Engineer: The target is a DUF2007 domain-containing protein from Bacteroidota: MSETTRIYTGPTLIAKGLVARLNEIGISPIERNDHDSSLKAGFTMSIANQTMIFIRKDEMEKAKSTIDEFLVEIGE

The starting nanobody is: QLQLVESGGGLVQAGGSMRLSCAASGSIRNKAMGWHRQAPGKQRELVAAIFDDDTYYDDSVKGRFTISRDNTKNTVYLQMNSLKVEDTAVYYCARLSGSLNGVIYWGQGTQVTVSS

Analyst: All the structures and binding effects here are computed predictions, not measurements.

Engineer: Numbering each chain sequentially, what do Y56W in the binder's CDR2 and I104L in its CDR3 do?

Analyst: They are predicted to strengthen binding, and both enter the working design. Trp56 loses tyrosine's light touch on target Leu13, while Leu104 settles against target Glu76, where isoleucine only grazed Ile74 and Gly75. Leucine's shape may fit better, but neither change is isolated.

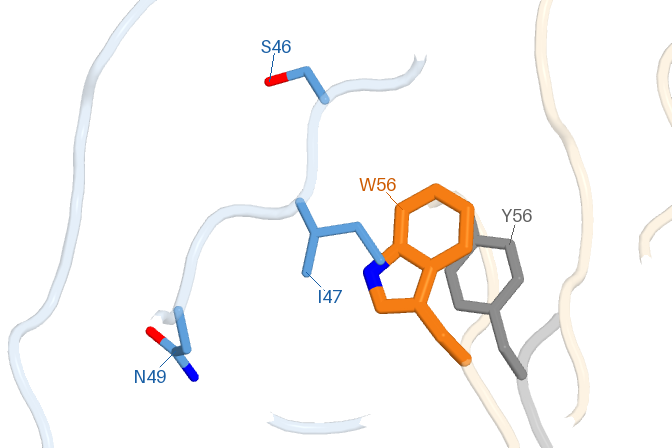
Y56W is shown near target Ser46, Ile47 and Asn49, with the old side chain gray, the new one orange and the target's residues blue. Each close-up shows one of several predicted models, with close polar atoms joined by dashes; the discussion ignores those that don't recur across predictions.

Engineer: What about N30E in CDR1, with L104D?

Analyst: Computed binding goes down. Binder Asn30 hydrogen-bonds to target Arg21 and Glu73; glutamate loses both bonds and puts a like charge beside Glu73. Asp104 gives up the contact with target Glu76. Added acids may suit this acidic patch poorly.

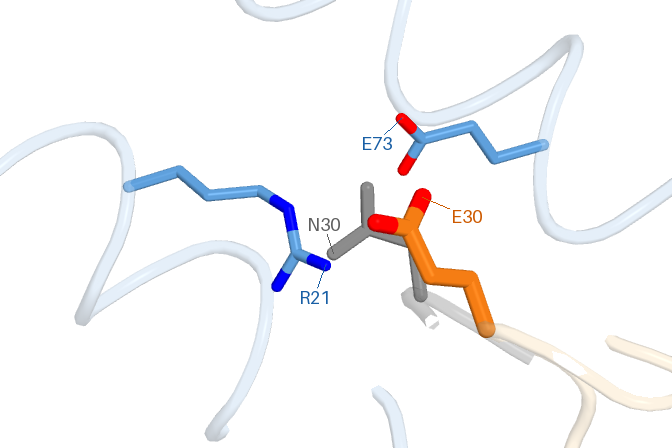
N30E is shown with target Arg21 and Glu73.

Engineer: And N30G with L104D?

Analyst: The predicted effect is negative. Lacking a side chain, binder Gly30 loses asparagine's hydrogen bonds and only skims target Glu73 and Ile74. Asp104 again finds no lasting partner, and this shared change could account for both setbacks.

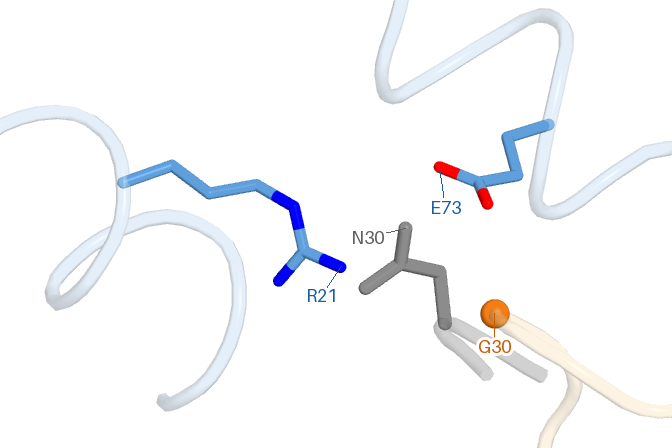
N30G appears beside target Arg21 and Glu73.

Engineer: How do A49G in CDR2 and N101R in CDR3 fare?

Analyst: They are strongly disfavored by the calculation. Beforehand, binder Ala49 just brushes target Leu13, and binder Asn101 has no stable contact. The variant cannot be placed reliably on the target, and those sparse contacts do not explain why.

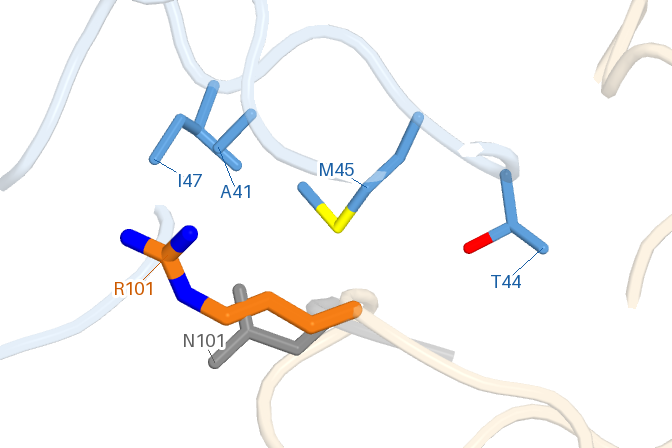
N101R is shown with target Ala41, Thr44, Met45 and Ile47.

Engineer: What happens with F51L in CDR2, plus L104I?

Analyst: This variant is predicted to bind far more weakly, and its binding position is uncertain. Binder Phe51 lies against target Leu13, Ile14, Gly17, Phe70 and Ile74, a hydrophobic surface formed by helices. The smaller leucine may underfill it, though the return to Ile104 could contribute.

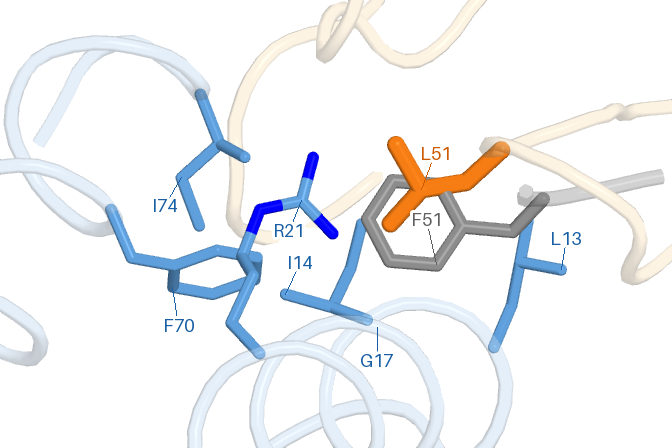
F51L is shown among target Leu13, Ile14, Gly17, Arg21, Phe70 and Ile74.

Engineer: What about K31N in CDR1 with D54W in CDR2?

Analyst: Computed binding drops sharply, and no dependable complex emerges. In the working design, Lys31 has no regular partner and Asp54 rests against target Lys16. Tryptophan might be too bulky there, or losing the lysine might matter.

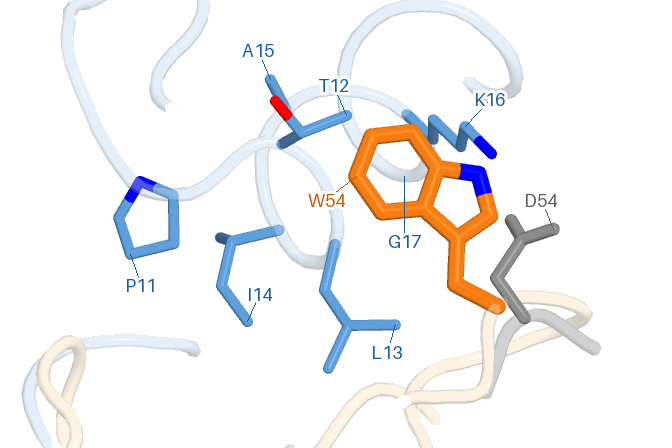
D54W is laid onto the earlier design's pose, beside target residues Pro11 through Gly17.

Engineer: And W56Y with S97T in CDR3?

Analyst: The pair is predicted to weaken binding. Binder Tyr56 gains contact with target Ser46 and Ile47, but Thr97 loses serine's faint touch on target Ile74, and binder Asn30 loses its hydrogen bond to target Glu73. Those losses may outweigh the added packing.

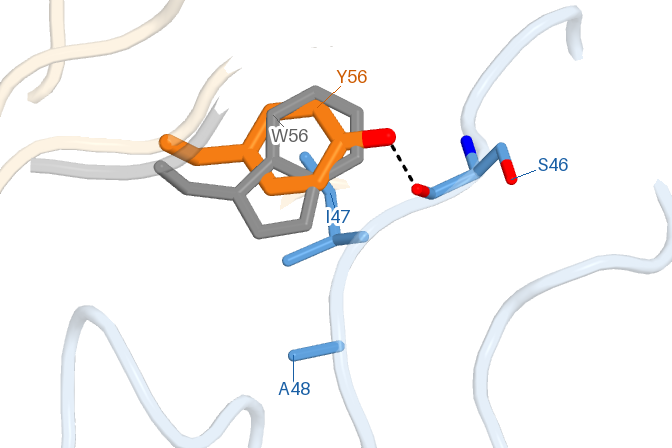
W56Y appears with target Ser46, Ile47 and Ala48.

Engineer: What does G102E in CDR3 do alone?

Analyst: Computed binding goes up, so it joins the working design. Glu102 itself only grazes target Phe43. Elsewhere, binder Lys31 gains a salt bridge to target Glu76, and binder Trp56 meets target Ser46 and Ile47, while binder Arg95 and Gly98 lose hydrogen bonds to the backbone of target Ile74. The benefit seems indirect, perhaps because replacing flexible glycine reshapes the loop.

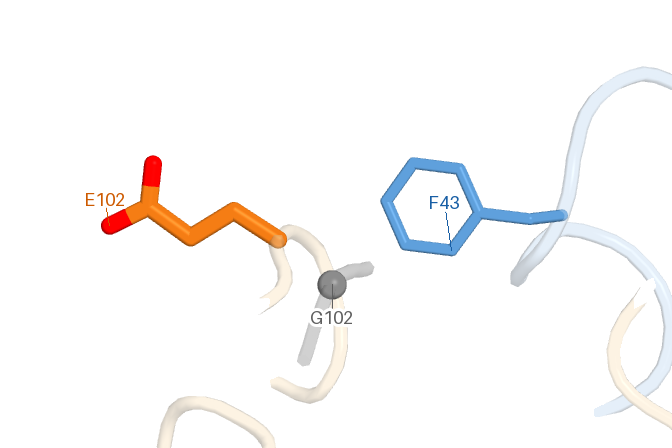
G102E is shown beside target Phe43.

Engineer: How about D58Q in CDR2?

Analyst: Predicted binding is about the same, so Asp58 stays. Glutamine drops a marginal contact with target Ser46. Binder Leu100 gains packing with target Met45, while binder Asn30, Trp56 and Val103 each lose some. The acid at position 58 appears dispensable.

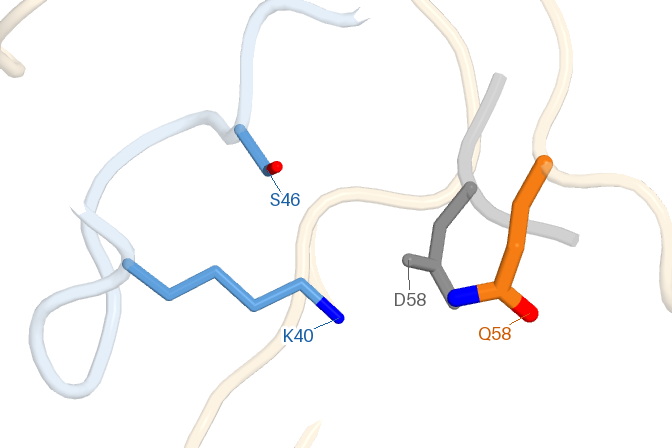
D58Q is shown with target Lys40 and Ser46.

Engineer: And L100I in CDR3?

Analyst: It is disfavored by the calculation. Binder Leu100 nestles among target Pro11, Leu13, Ile14 and Ile47, and its backbone hydrogen-bonds to target Thr44. Isoleucine holds none of these contacts. The binder shifts, regaining hydrogen bonds through its Arg95 and Gly98 but losing its Lys31 salt bridge. The two side chains are equal in size, so branching nearer the backbone probably spoils the fit.

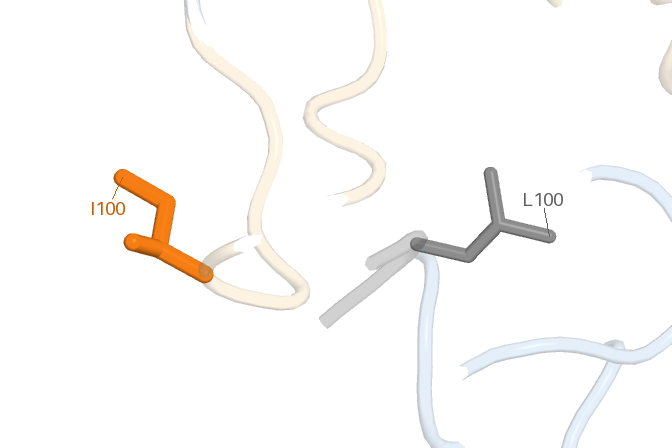
L100I is shown with the old binder laid onto the new pose and no target residue near enough to draw.

Engineer: What does reversing a charge with E102K do?

Analyst: The predicted effect is neutral, and Glu102 is kept. Both side chains merely brush target Phe43, although binder Val103 loses its contact there in this variant. That suggests the earlier gain at position 102 does not depend on negative charge.

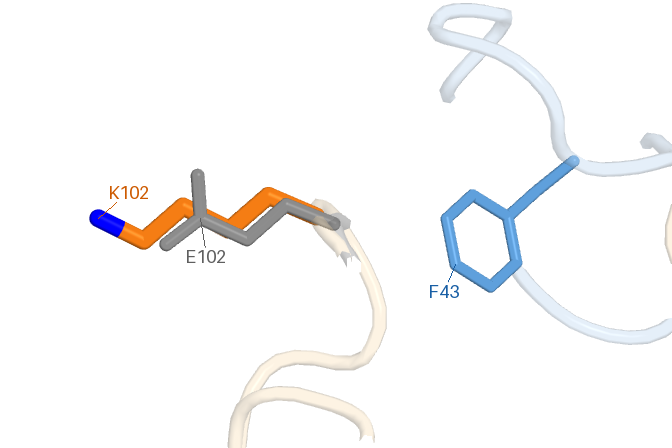
E102K appears next to target Phe43.

Engineer: What about D52N and W56M, both in CDR2?

Analyst: That variant is predicted to bind more weakly. Binder Asp52 forms a salt bridge with target Arg21, which neutral asparagine cannot replace. Met56 trades packing against target Ser46 and Ile47 for a glancing touch on Leu13, and binder Leu100 also loses target Ile47. The missing charge is a plausible cause, though not an isolated one.

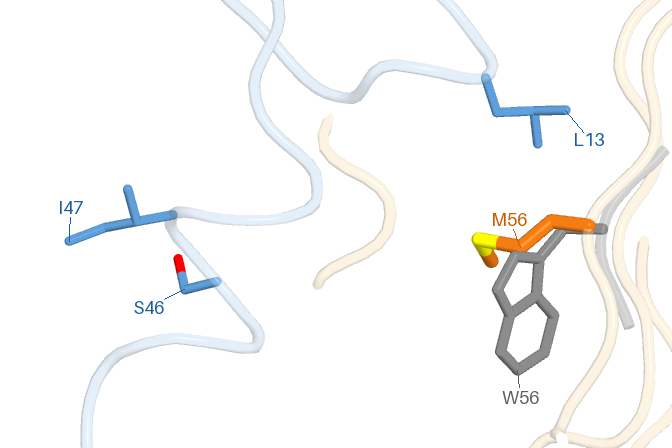
W56M is shown with target Leu13, Ser46 and Ile47.

Engineer: And D54E with W56I?

Analyst: Computed binding holds roughly level, so neither is adopted. Binder Glu54 leans on target Lys16 as aspartate does, and Ile56 contacts target Leu13 and Ser46 instead of Ser46 and Ile47. Both positions seem to allow some variety.

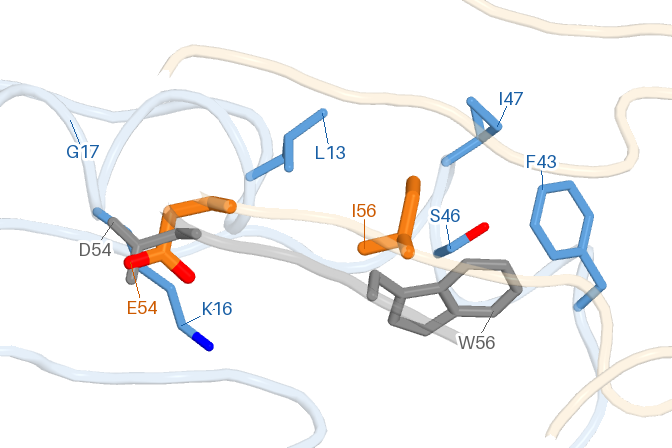
W56I and D54E are shown with target Leu13, Lys16, Gly17, Phe43, Ser46 and Ile47.

Engineer: How does K31Y with W56Y fare?

Analyst: The predicted effect is strongly negative, with no trustworthy placement of the binder. Tyrosine cannot reproduce the salt bridge from binder Lys31 to target Glu76, and the lysine's hydrogen bond to the backbone of target Glu73 is also at stake. So is binder Trp56's packing against target Ser46 and Ile47, leaving the cause unresolved.

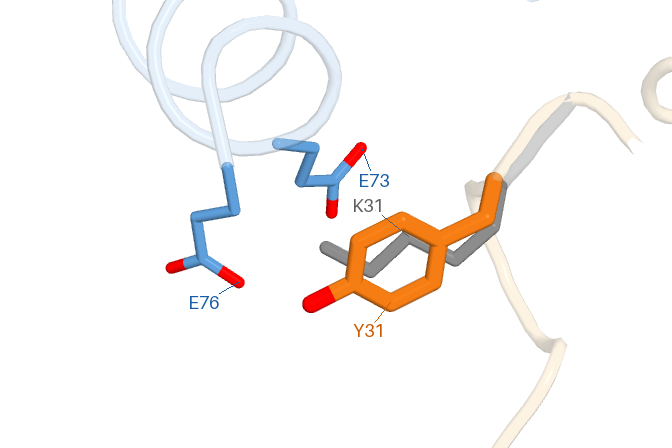
K31Y is laid onto the earlier design's pose, near target Glu73 and Glu76.

Engineer: What about L100F with E102G?

Analyst: Together they are predicted to weaken binding. The binder shifts, and its Phe100 leaves leucine's hydrophobic site, only skimming target Met45 and Glu76. Gly102 lightly touches target Phe43 and Met45. As with L100I, binder Arg95 and Gly98 regain hydrogen bonds while Lys31 loses its salt bridge. The ring may not fit, but this variant also undoes the favorable G102E.

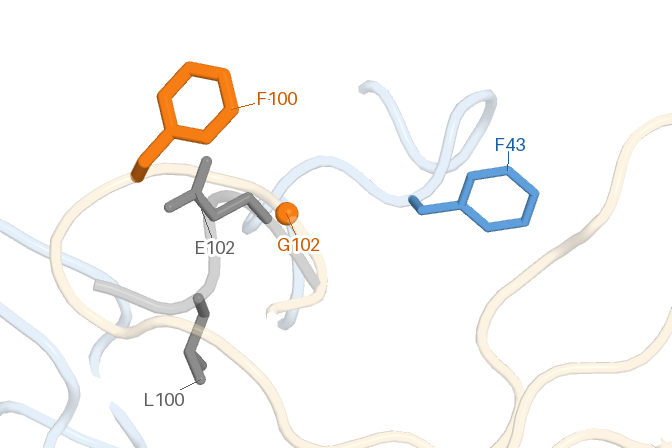
L100F and E102G are shown with target Phe43, the old binder laid onto the new pose.

Engineer: And N30H with D54F?

Analyst: This variant is predicted to bind much more tightly and becomes the working design. Binder His30 keeps the hydrogen bond to target Arg21 and still lies against Glu73, though no longer hydrogen-bonded to it. Where aspartate met only target Lys16, Phe54 covers Lys16, Gly17 and Ala20, whose small glycine and alanine plausibly leave room for a flat ring on the helix. Binder Trp56 and Asp59 add hydrogen bonds to the target's Met45 backbone and Thr44 respectively, while binder Val103 loses target Phe43. Neither change can take sole credit.

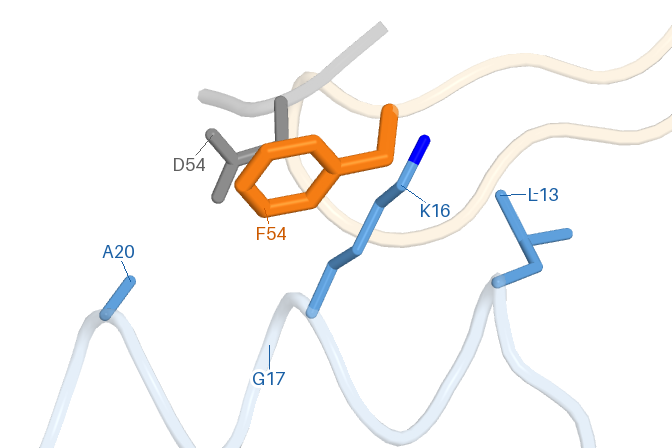
D54F is shown with target Leu13, Lys16, Gly17 and Ala20.

Engineer: Which design comes out best overall?

Analyst: The one carrying N30H, D54F, Y56W, G102E and I104L. It has a confidently modelled interface and is predicted to bind far more tightly than the start. Its sequence is: QLQLVESGGGLVQAGGSMRLSCAASGSIRHKAMGWHRQAPGKQRELVAAIFDDFTWYDDSVKGRFTISRDNTKNTVYLQMNSLKVEDTAVYYCARLSGSLNEVLYWGQGTQVTVSS

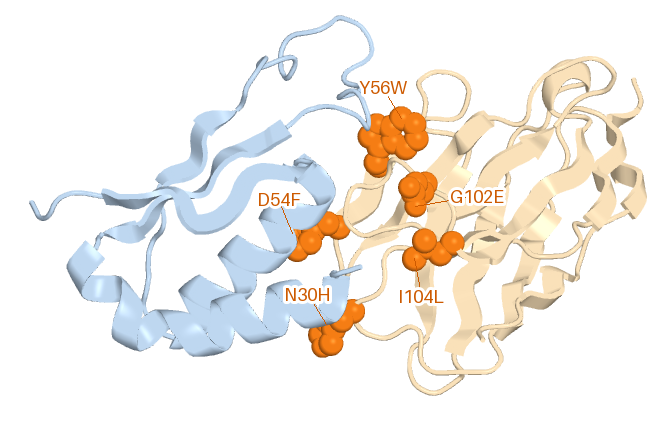
The final complex is shown with the target pale blue, the binder pale orange and the side chains that differ from the start as orange spheres.

Engineer: What does this target want from a binder?

Analyst: The predictions favor a closely fitted hydrophobic center, with binder Phe51 and Leu100 sharing target Leu13 and Ile14. Beside it, they favor a design with Phe54 along the target's Lys16 to Ala20 stretch and Trp56 against target Ile47. The binder's framework helps, with Leu46 on target Ile47 and Asp59 on target Thr44. Target Arg21 appears best served by an acid at binder position 52 and a hydrogen-bonding side chain at 30. The calculations also support keeping binder Lys31 and Leu104, with glutamate or lysine rather than glycine at 102.

They disfavor isoleucine at binder position 100. On the less certain evidence of paired changes, they also argue against shrinking Phe51, enlarging Leu100, neutralizing Asp52, placing tryptophan at 54, combining A49G with N101R, and adding acids near target Glu73 and Glu76.